# Substitutions in a helical minibinder against a bacterial IPT/TIG domain-containing protein

The binder covered a patch of strands and adjoining loops on a bacterial IPT/TIG domain-containing protein, where valine, alanine, isoleucine and proline lay among polar side chains and accessible backbone.

Target sequence: MDFVLTSGDQAVFNPGFAPAIVVAPAGVLTGSGSATVSGLPVCVQGDEVSVVVTAAYTTPTFPQPGAGILTITGLAPDQVATMSTSGGRPVLLKGSTFQARMQVVAPASNPSSVDTVPVYSGAGTFITSNTVTRAG

Starting binder, 74 residues: SEEEERRRARREFMEAVREAARLRVEAGVISREEAEEHERLAREFAEGLSAEELRFFLGQKRMLIRYYERRLAQ

Here is the predicted structure of the unmutated complex.
Amino acid sequence: MDFVLTSGDQAVFNPGFAPAIVVAPAGVLTGSGSATVSGLPVCVQGDEVSVVVTAAYTTPTFPQPGAGILTITGLAPDQVATMSTSGGRPVLLKGSTFQARMQVVAPASNPSSVDTVPVYSGAGTFITSNTVTRAG
Amino acid sequence: SEEEERRRARREFMEAVREAARLRVEAGVISREEAEEHERLAREFAEGLSAEELRFFLGQKRMLIRYYERRLAQ
Repeated sequence: MDFVLTSGDQAVFNPGFAPAIVVAPAGVLTGSGSATVSGLPVCVQGDEVSVVVTAAYTTPTFPQPGAGILTITGLAPDQVATMSTSGGRPVLLKGSTFQARMQVVAPASNPSSVDTVPVYSGAGTFITSNTVTRAG
Repeated sequence: SEEEERRRARREFMEAVREAARLRVEAGVISREEAEEHERLAREFAEGLSAEELRFFLGQKRMLIRYYERRLAQ
């Protein structure tokens, strides 16, 4: 039982994508559910793919910043309702932490070399303006 | 013009993105599916960049290309 996510709610990525340190704005969910909360479409399973965020990053070896794209790669069990659907898909919940990935689109560097790692793994959390409607 | 320079820089950046991805697939570090997803994401990233930013990141991609070319030549 937790707050339902709605269109416009935020995905906040933790800065630690070890060994990378990531700087990024919050992502924004686009809800595609048929139901609404305070006039906003609810988010349903699959809507987390709408979150795509550009990030800057460094690593200890590569202090000259590179750039990557953050995406959500997995939801925690407490972020997907088991008893509530909208349009046949489970409703998304605030829950705990989601799993994330940063795909490197421009490598960080040092004077002699570039970061060759293609992907870093991390995590994040949702923030919602919904303080009322809960589901399970 | 400024817009023409931006379009040229974006084209060159995307060519380098595809070449780096091709070399990474050949080297066995990513799959073809991962390379396709990377190209899509890089294209979205590049659409928001100035010509100056694109040229900077093109330089980084060229360093990456040189790295994989050397690795594969062994």

The structures and the effects of all substitutions came from comparing computed models, and nothing was measured. Each variant was made from the baseline, the best design up to that point, and compared with it. All substitutions were in the binder.

## 1. I30->N + L41->F + M63->N

Loop residue I30 rested on target P118, L41 in helix 2 on target I69 and Q103, and M63 in helix 3 on target S113 and V114. The variant was predicted to bind more weakly and could not be placed reliably. Two nonpolar side chains had turned polar and a third had grown, and any of these changes may have disturbed packing.

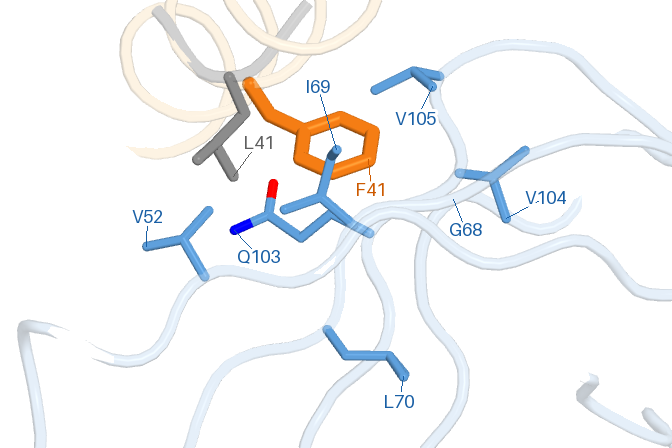
L41->F laid onto the baseline pose, with the old side chain gray, the new one orange, and target residues including I69 and Q103 blue. Each close-up shows one of several predicted models, with close polar atoms joined by dashes; the text follows the consensus of the predictions, so the two can differ.

## 2. E34->K + A42->E + F56->N

In helix 2, E34 grazed target Q103 and A42 sat against target V105, while F56 in helix 3 leaned on target Q64. The predicted effect was negative, and the pose was uncertain. A charged glutamate beside the valine was one plausible cause.

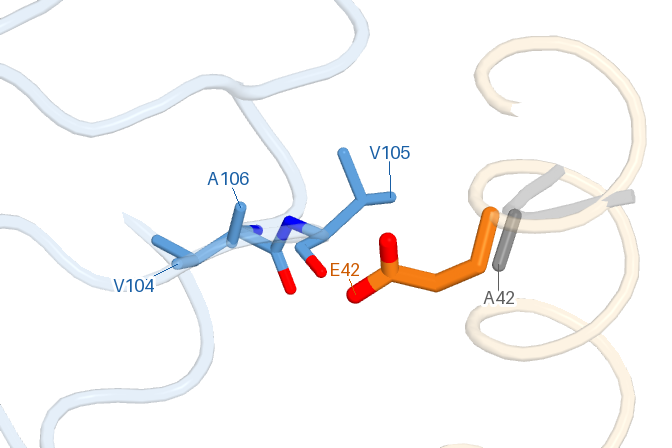
A42->E laid onto the baseline pose, with target V104, V105 and A106.

## 3. R24->F + E37->H + L64->S

R24 in helix 1 hydrogen-bonded to the target's T116 backbone and lay against its P118. E37 in helix 2 hydrogen-bonded to target Q103, and L64 in helix 3 covered target V114 and T116. Predicted binding weakened, with no dependable pose. Phenylalanine cannot donate arginine's hydrogen bond and serine offers little nonpolar surface, so several losses may have combined.

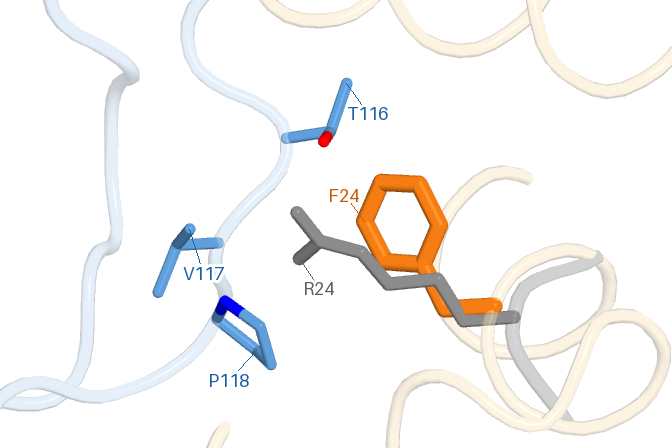
R24->F laid onto the baseline pose, with target T116, V117 and P118.

## 4. E44->R + Y68->I

E44 in helix 2 only brushed target V52, as Y68 in helix 3 did target T116. Together, the substitutions had a negative predicted effect and left the binder's placement unclear. Such marginal contacts did not explain the result.

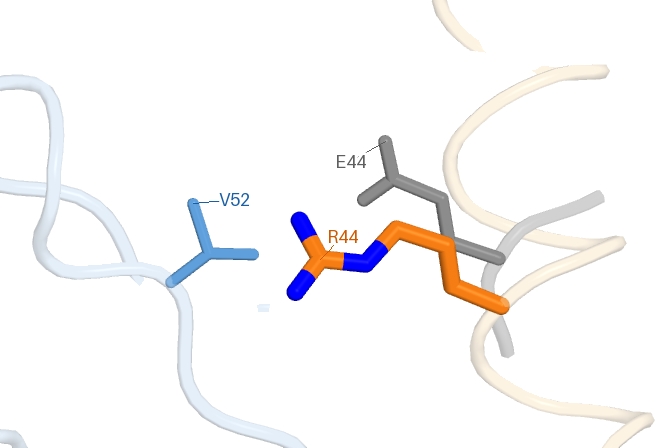
E44->R beside target V52.

## 5. R24->K + E37->L + Y68->K

R24 hydrogen-bonded to the target's T116 backbone and E37 to its Q103, while Y68 lay at the edge of the interface. This variant was predicted to bind more weakly. No reliable pose emerged, so disruption of those hydrogen bonds remained only a possible cause.

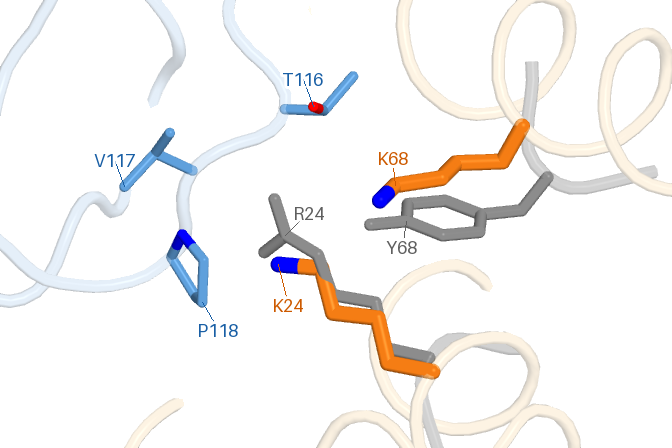
R24->K + Y68->K laid onto the baseline pose, with target T116, V117 and P118.

## 6. R24->K

R24, which contacted target T116 and P118, was replaced alone. The predicted effect was negative, and the pose was unresolved. Since lysine kept the positive charge, arginine's reach or its flat, hydrogen-bonding guanidinium group probably mattered.

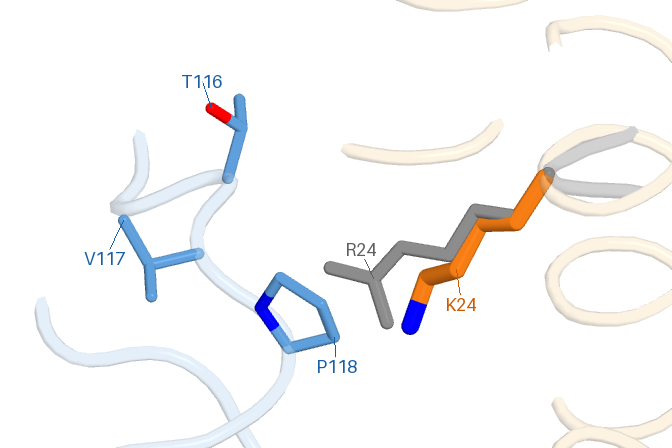
R24->K laid onto the baseline pose, with target T116, V117 and P118.

## 7. L41->K

L41 lay across the target's strand residues I69 and Q103. With lysine there, the design was predicted to bind more weakly and had no trustworthy pose. A charged group was probably costly to bury against the isoleucine.

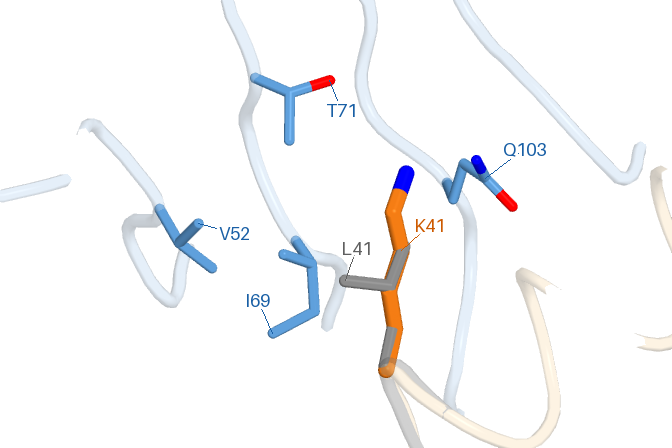
L41->K laid onto the baseline pose, with target V52, I69, T71 and Q103.

## 8. R24->M + Y68->P

R24 hydrogen-bonded to the backbone of target T116, a residue that Y68 scarcely reached. Weaker binding was predicted, without a clear placement. Methionine cannot donate that bond, and proline may also have distorted helix 3. The starting design remained the baseline.

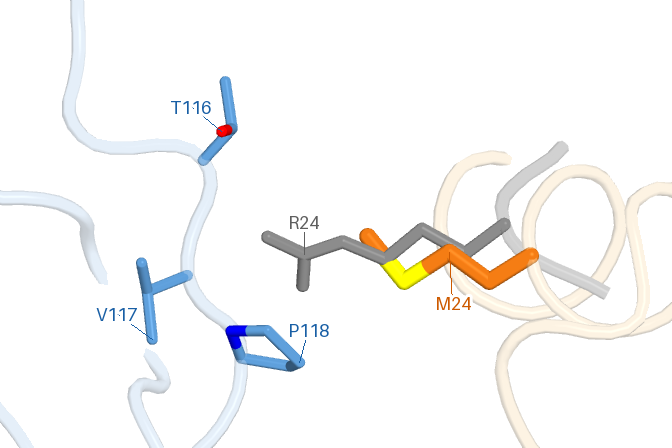
R24->M laid onto the baseline pose, with target T116, V117 and P118.

## 9. F56->Y

The ring of F56 rested on Q64 in a target loop. The variant was predicted to bind far more tightly and became the baseline. Y56 hydrogen-bonded to the backbone of target P65. Binder F57 gained contact with target G66 and binder K61 with target P107, although binder R24 left target P118. The added hydroxyl probably anchored helix 3 to the loop's backbone.

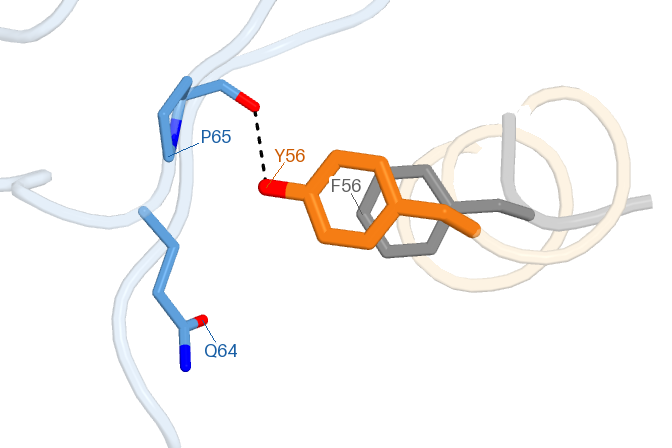
F56->Y with target Q64 and P65.

## 10. H38->T + K61->G

H38 in helix 2 hydrogen-bonded to the target's V104 backbone and touched its V105. K61 in helix 3 hydrogen-bonded to the target's V105 backbone and touched its P107. The predicted effect was positive, and both substitutions were kept.

T38 hydrogen-bonded to target Q103, whereas G61 hardly reached target P107. Binder R24 regained target P118, and binder E37 settled against target Q103. Smaller side chains may have let the helices seat better despite the lost backbone bonds, but neither substitution was tested alone.

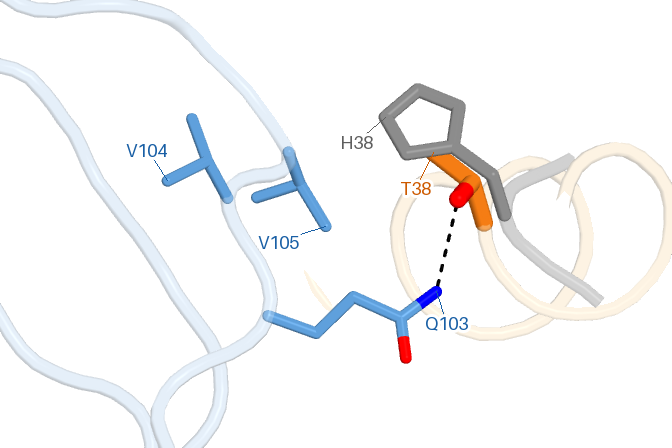
H38->T with target Q103, V104 and V105.

## 11. R24->Q + E34->D

R24 engaged the target's T116 backbone and P118, while E34 skimmed target Q103. The pair was predicted to weaken binding and was dropped. Q24 retained only slight contact with arginine's partners, although binder Y68 gained a hydrogen bond to the target's T116 backbone. D34 formed a salt bridge with target R101 as binder E37 lost its own. Trading one bridge for another apparently did not offset the shorter side chain at position 24.

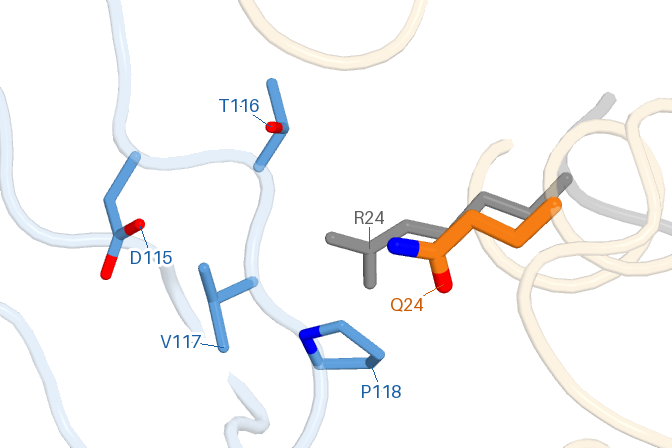
R24->Q with target D115, T116, V117 and P118.

## 12. E44->R + L49->A + F57->L

Neither E44 nor loop residue L49 had a persistent target contact, while F57 in helix 3 covered target G66, A67 and A106. Predicted to bind more tightly, this variant became the baseline.

R44 lay against target V52, L57 kept target A67 and A106, and A49 still had no steady partner. Binder F45 gained target I69 and binder Y67 gained target V114, while binder M63 lost target S113. Arginine's long side chain and the smaller leucine may have improved the fit, though their contributions were not separated.

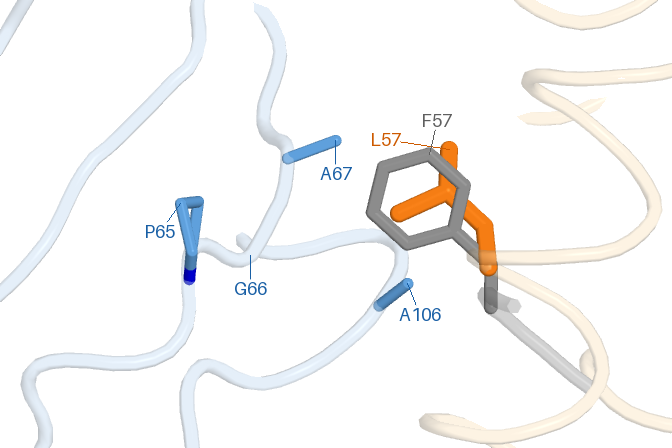
F57->L with target P65, G66, A67 and A106.

## 13. A21->L + V29->A

A21 in helix 1 and V29 in a loop made no lasting contact with the target. Predicted binding was essentially unchanged, and the baseline was retained. L21 found no partner, A29 just brushed target P118, and binder F45 lost target V105. Both positions seemed peripheral.

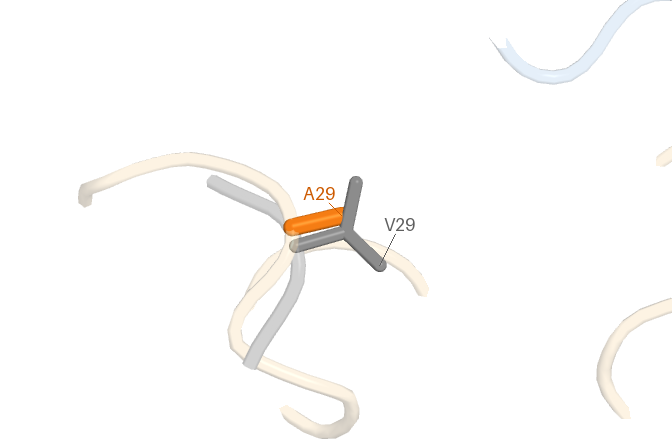
V29->A, with no target residue close enough to be drawn.

## 14. E34->T + Q60->Y

E34 lightly touched target Q103. Q60 in helix 3 lay against target P107 and hydrogen-bonded to both its backbone and target S109. The predicted effect was strongly negative, and no credible pose remained. A bulky tyrosine probably could not reproduce the amide's hydrogen bonds, although E34->T may have contributed.

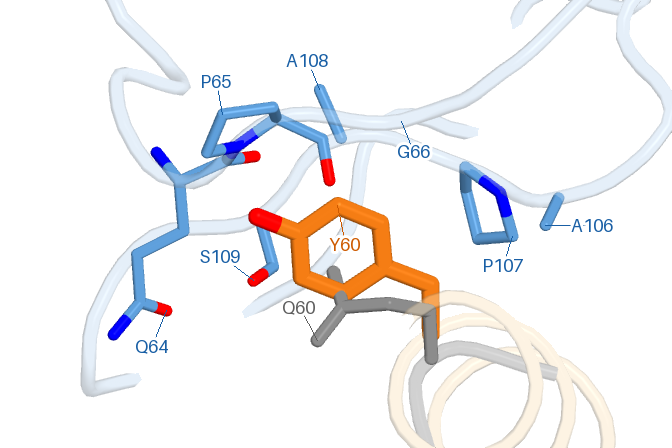
Q60->Y laid onto the baseline pose, with target residues including P107, A108 and S109.

## 15. R44->K + Y67->M

R44 rested on target V52, and Y67 in helix 3 spanned target V114 and T116. The variant was predicted to bind far more weakly. K44 held no steady contact, and M67 kept only target T116. Losing contact with two separate valines may explain the decline, but it could not be assigned to either substitution.

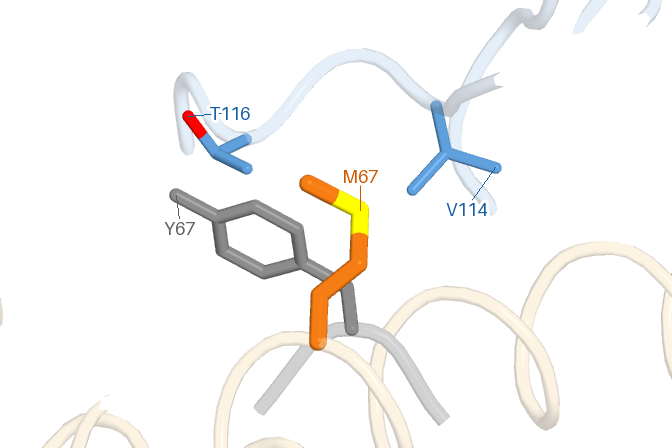
Y67->M with target V114 and T116.

## 16. L41->I

L41 sat against target I69 and Q103. Its isomer had a large negative predicted effect and was not kept. I41 touched the same residues, so the contacts did not explain the loss. Branching next to the backbone may have suited the helix or the local packing less well.

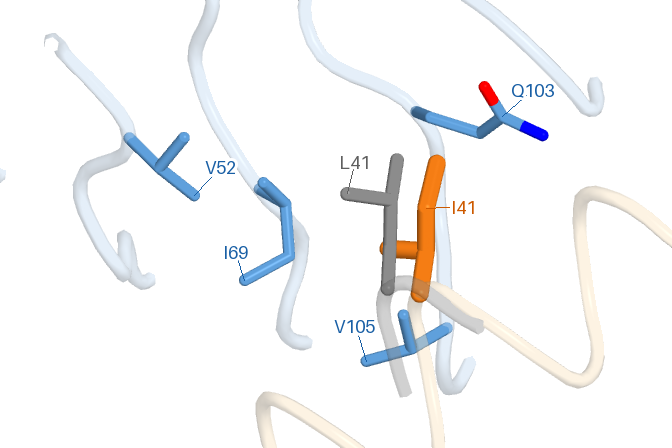
L41->I with target V52, I69, Q103 and V105.

## The resulting design and the target's preferences

Variant 12 was the best overall and was predicted to bind far more tightly than the start, with a confidently modelled interface. It carried H38->T + E44->R + L49->A + F56->Y + F57->L + K61->G.

Final sequence: SEEEERRRARREFMEAVREAARLRVEAGVISREEAEETERLARRFAEGASAEELRYLLGQGRMLIRYYERRLAQ

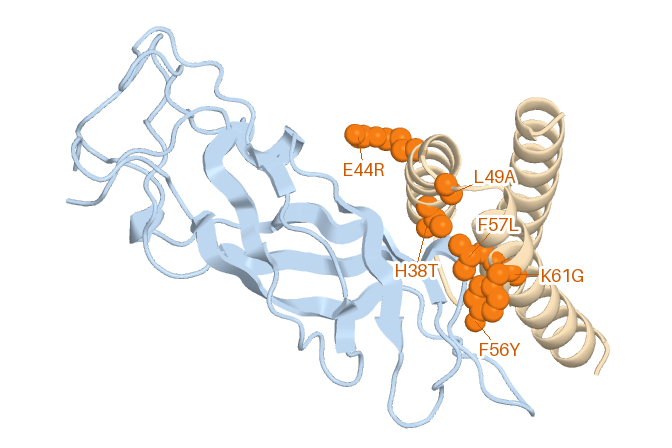
The final complex, with the target pale blue, the binder pale orange, and side chains that differ from the start as orange spheres.

The predictions favored a binder that covered the target's strands with mostly nonpolar side chains and hydrogen-bonded to the backbone of its loops. Those bonds came from arginine at binder position 24, tyrosine at 56 and glutamine at 60, reaching target T116, P65 and P107 respectively. The tyrosine was the only gain traced to a single substitution.

Over the strands, the models favored leucine specifically at binder position 41, alongside A42, F45 and L57, with binder E37 and T38 serving the polar target residues R101 and Q103. Binder I30, R44, M63, L64 and Y67 covered loop prolines and valines. Smaller residues at 38, 57 and 61 were favored, though only in combinations.

The predictions argued against replacing binder R24 or L41, even with close relatives. With less certainty, because other substitutions accompanied them, they also disfavored charge at 42, an aromatic ring at 60, small polar residues at nonpolar contacts, and the loss of R44 or Y67.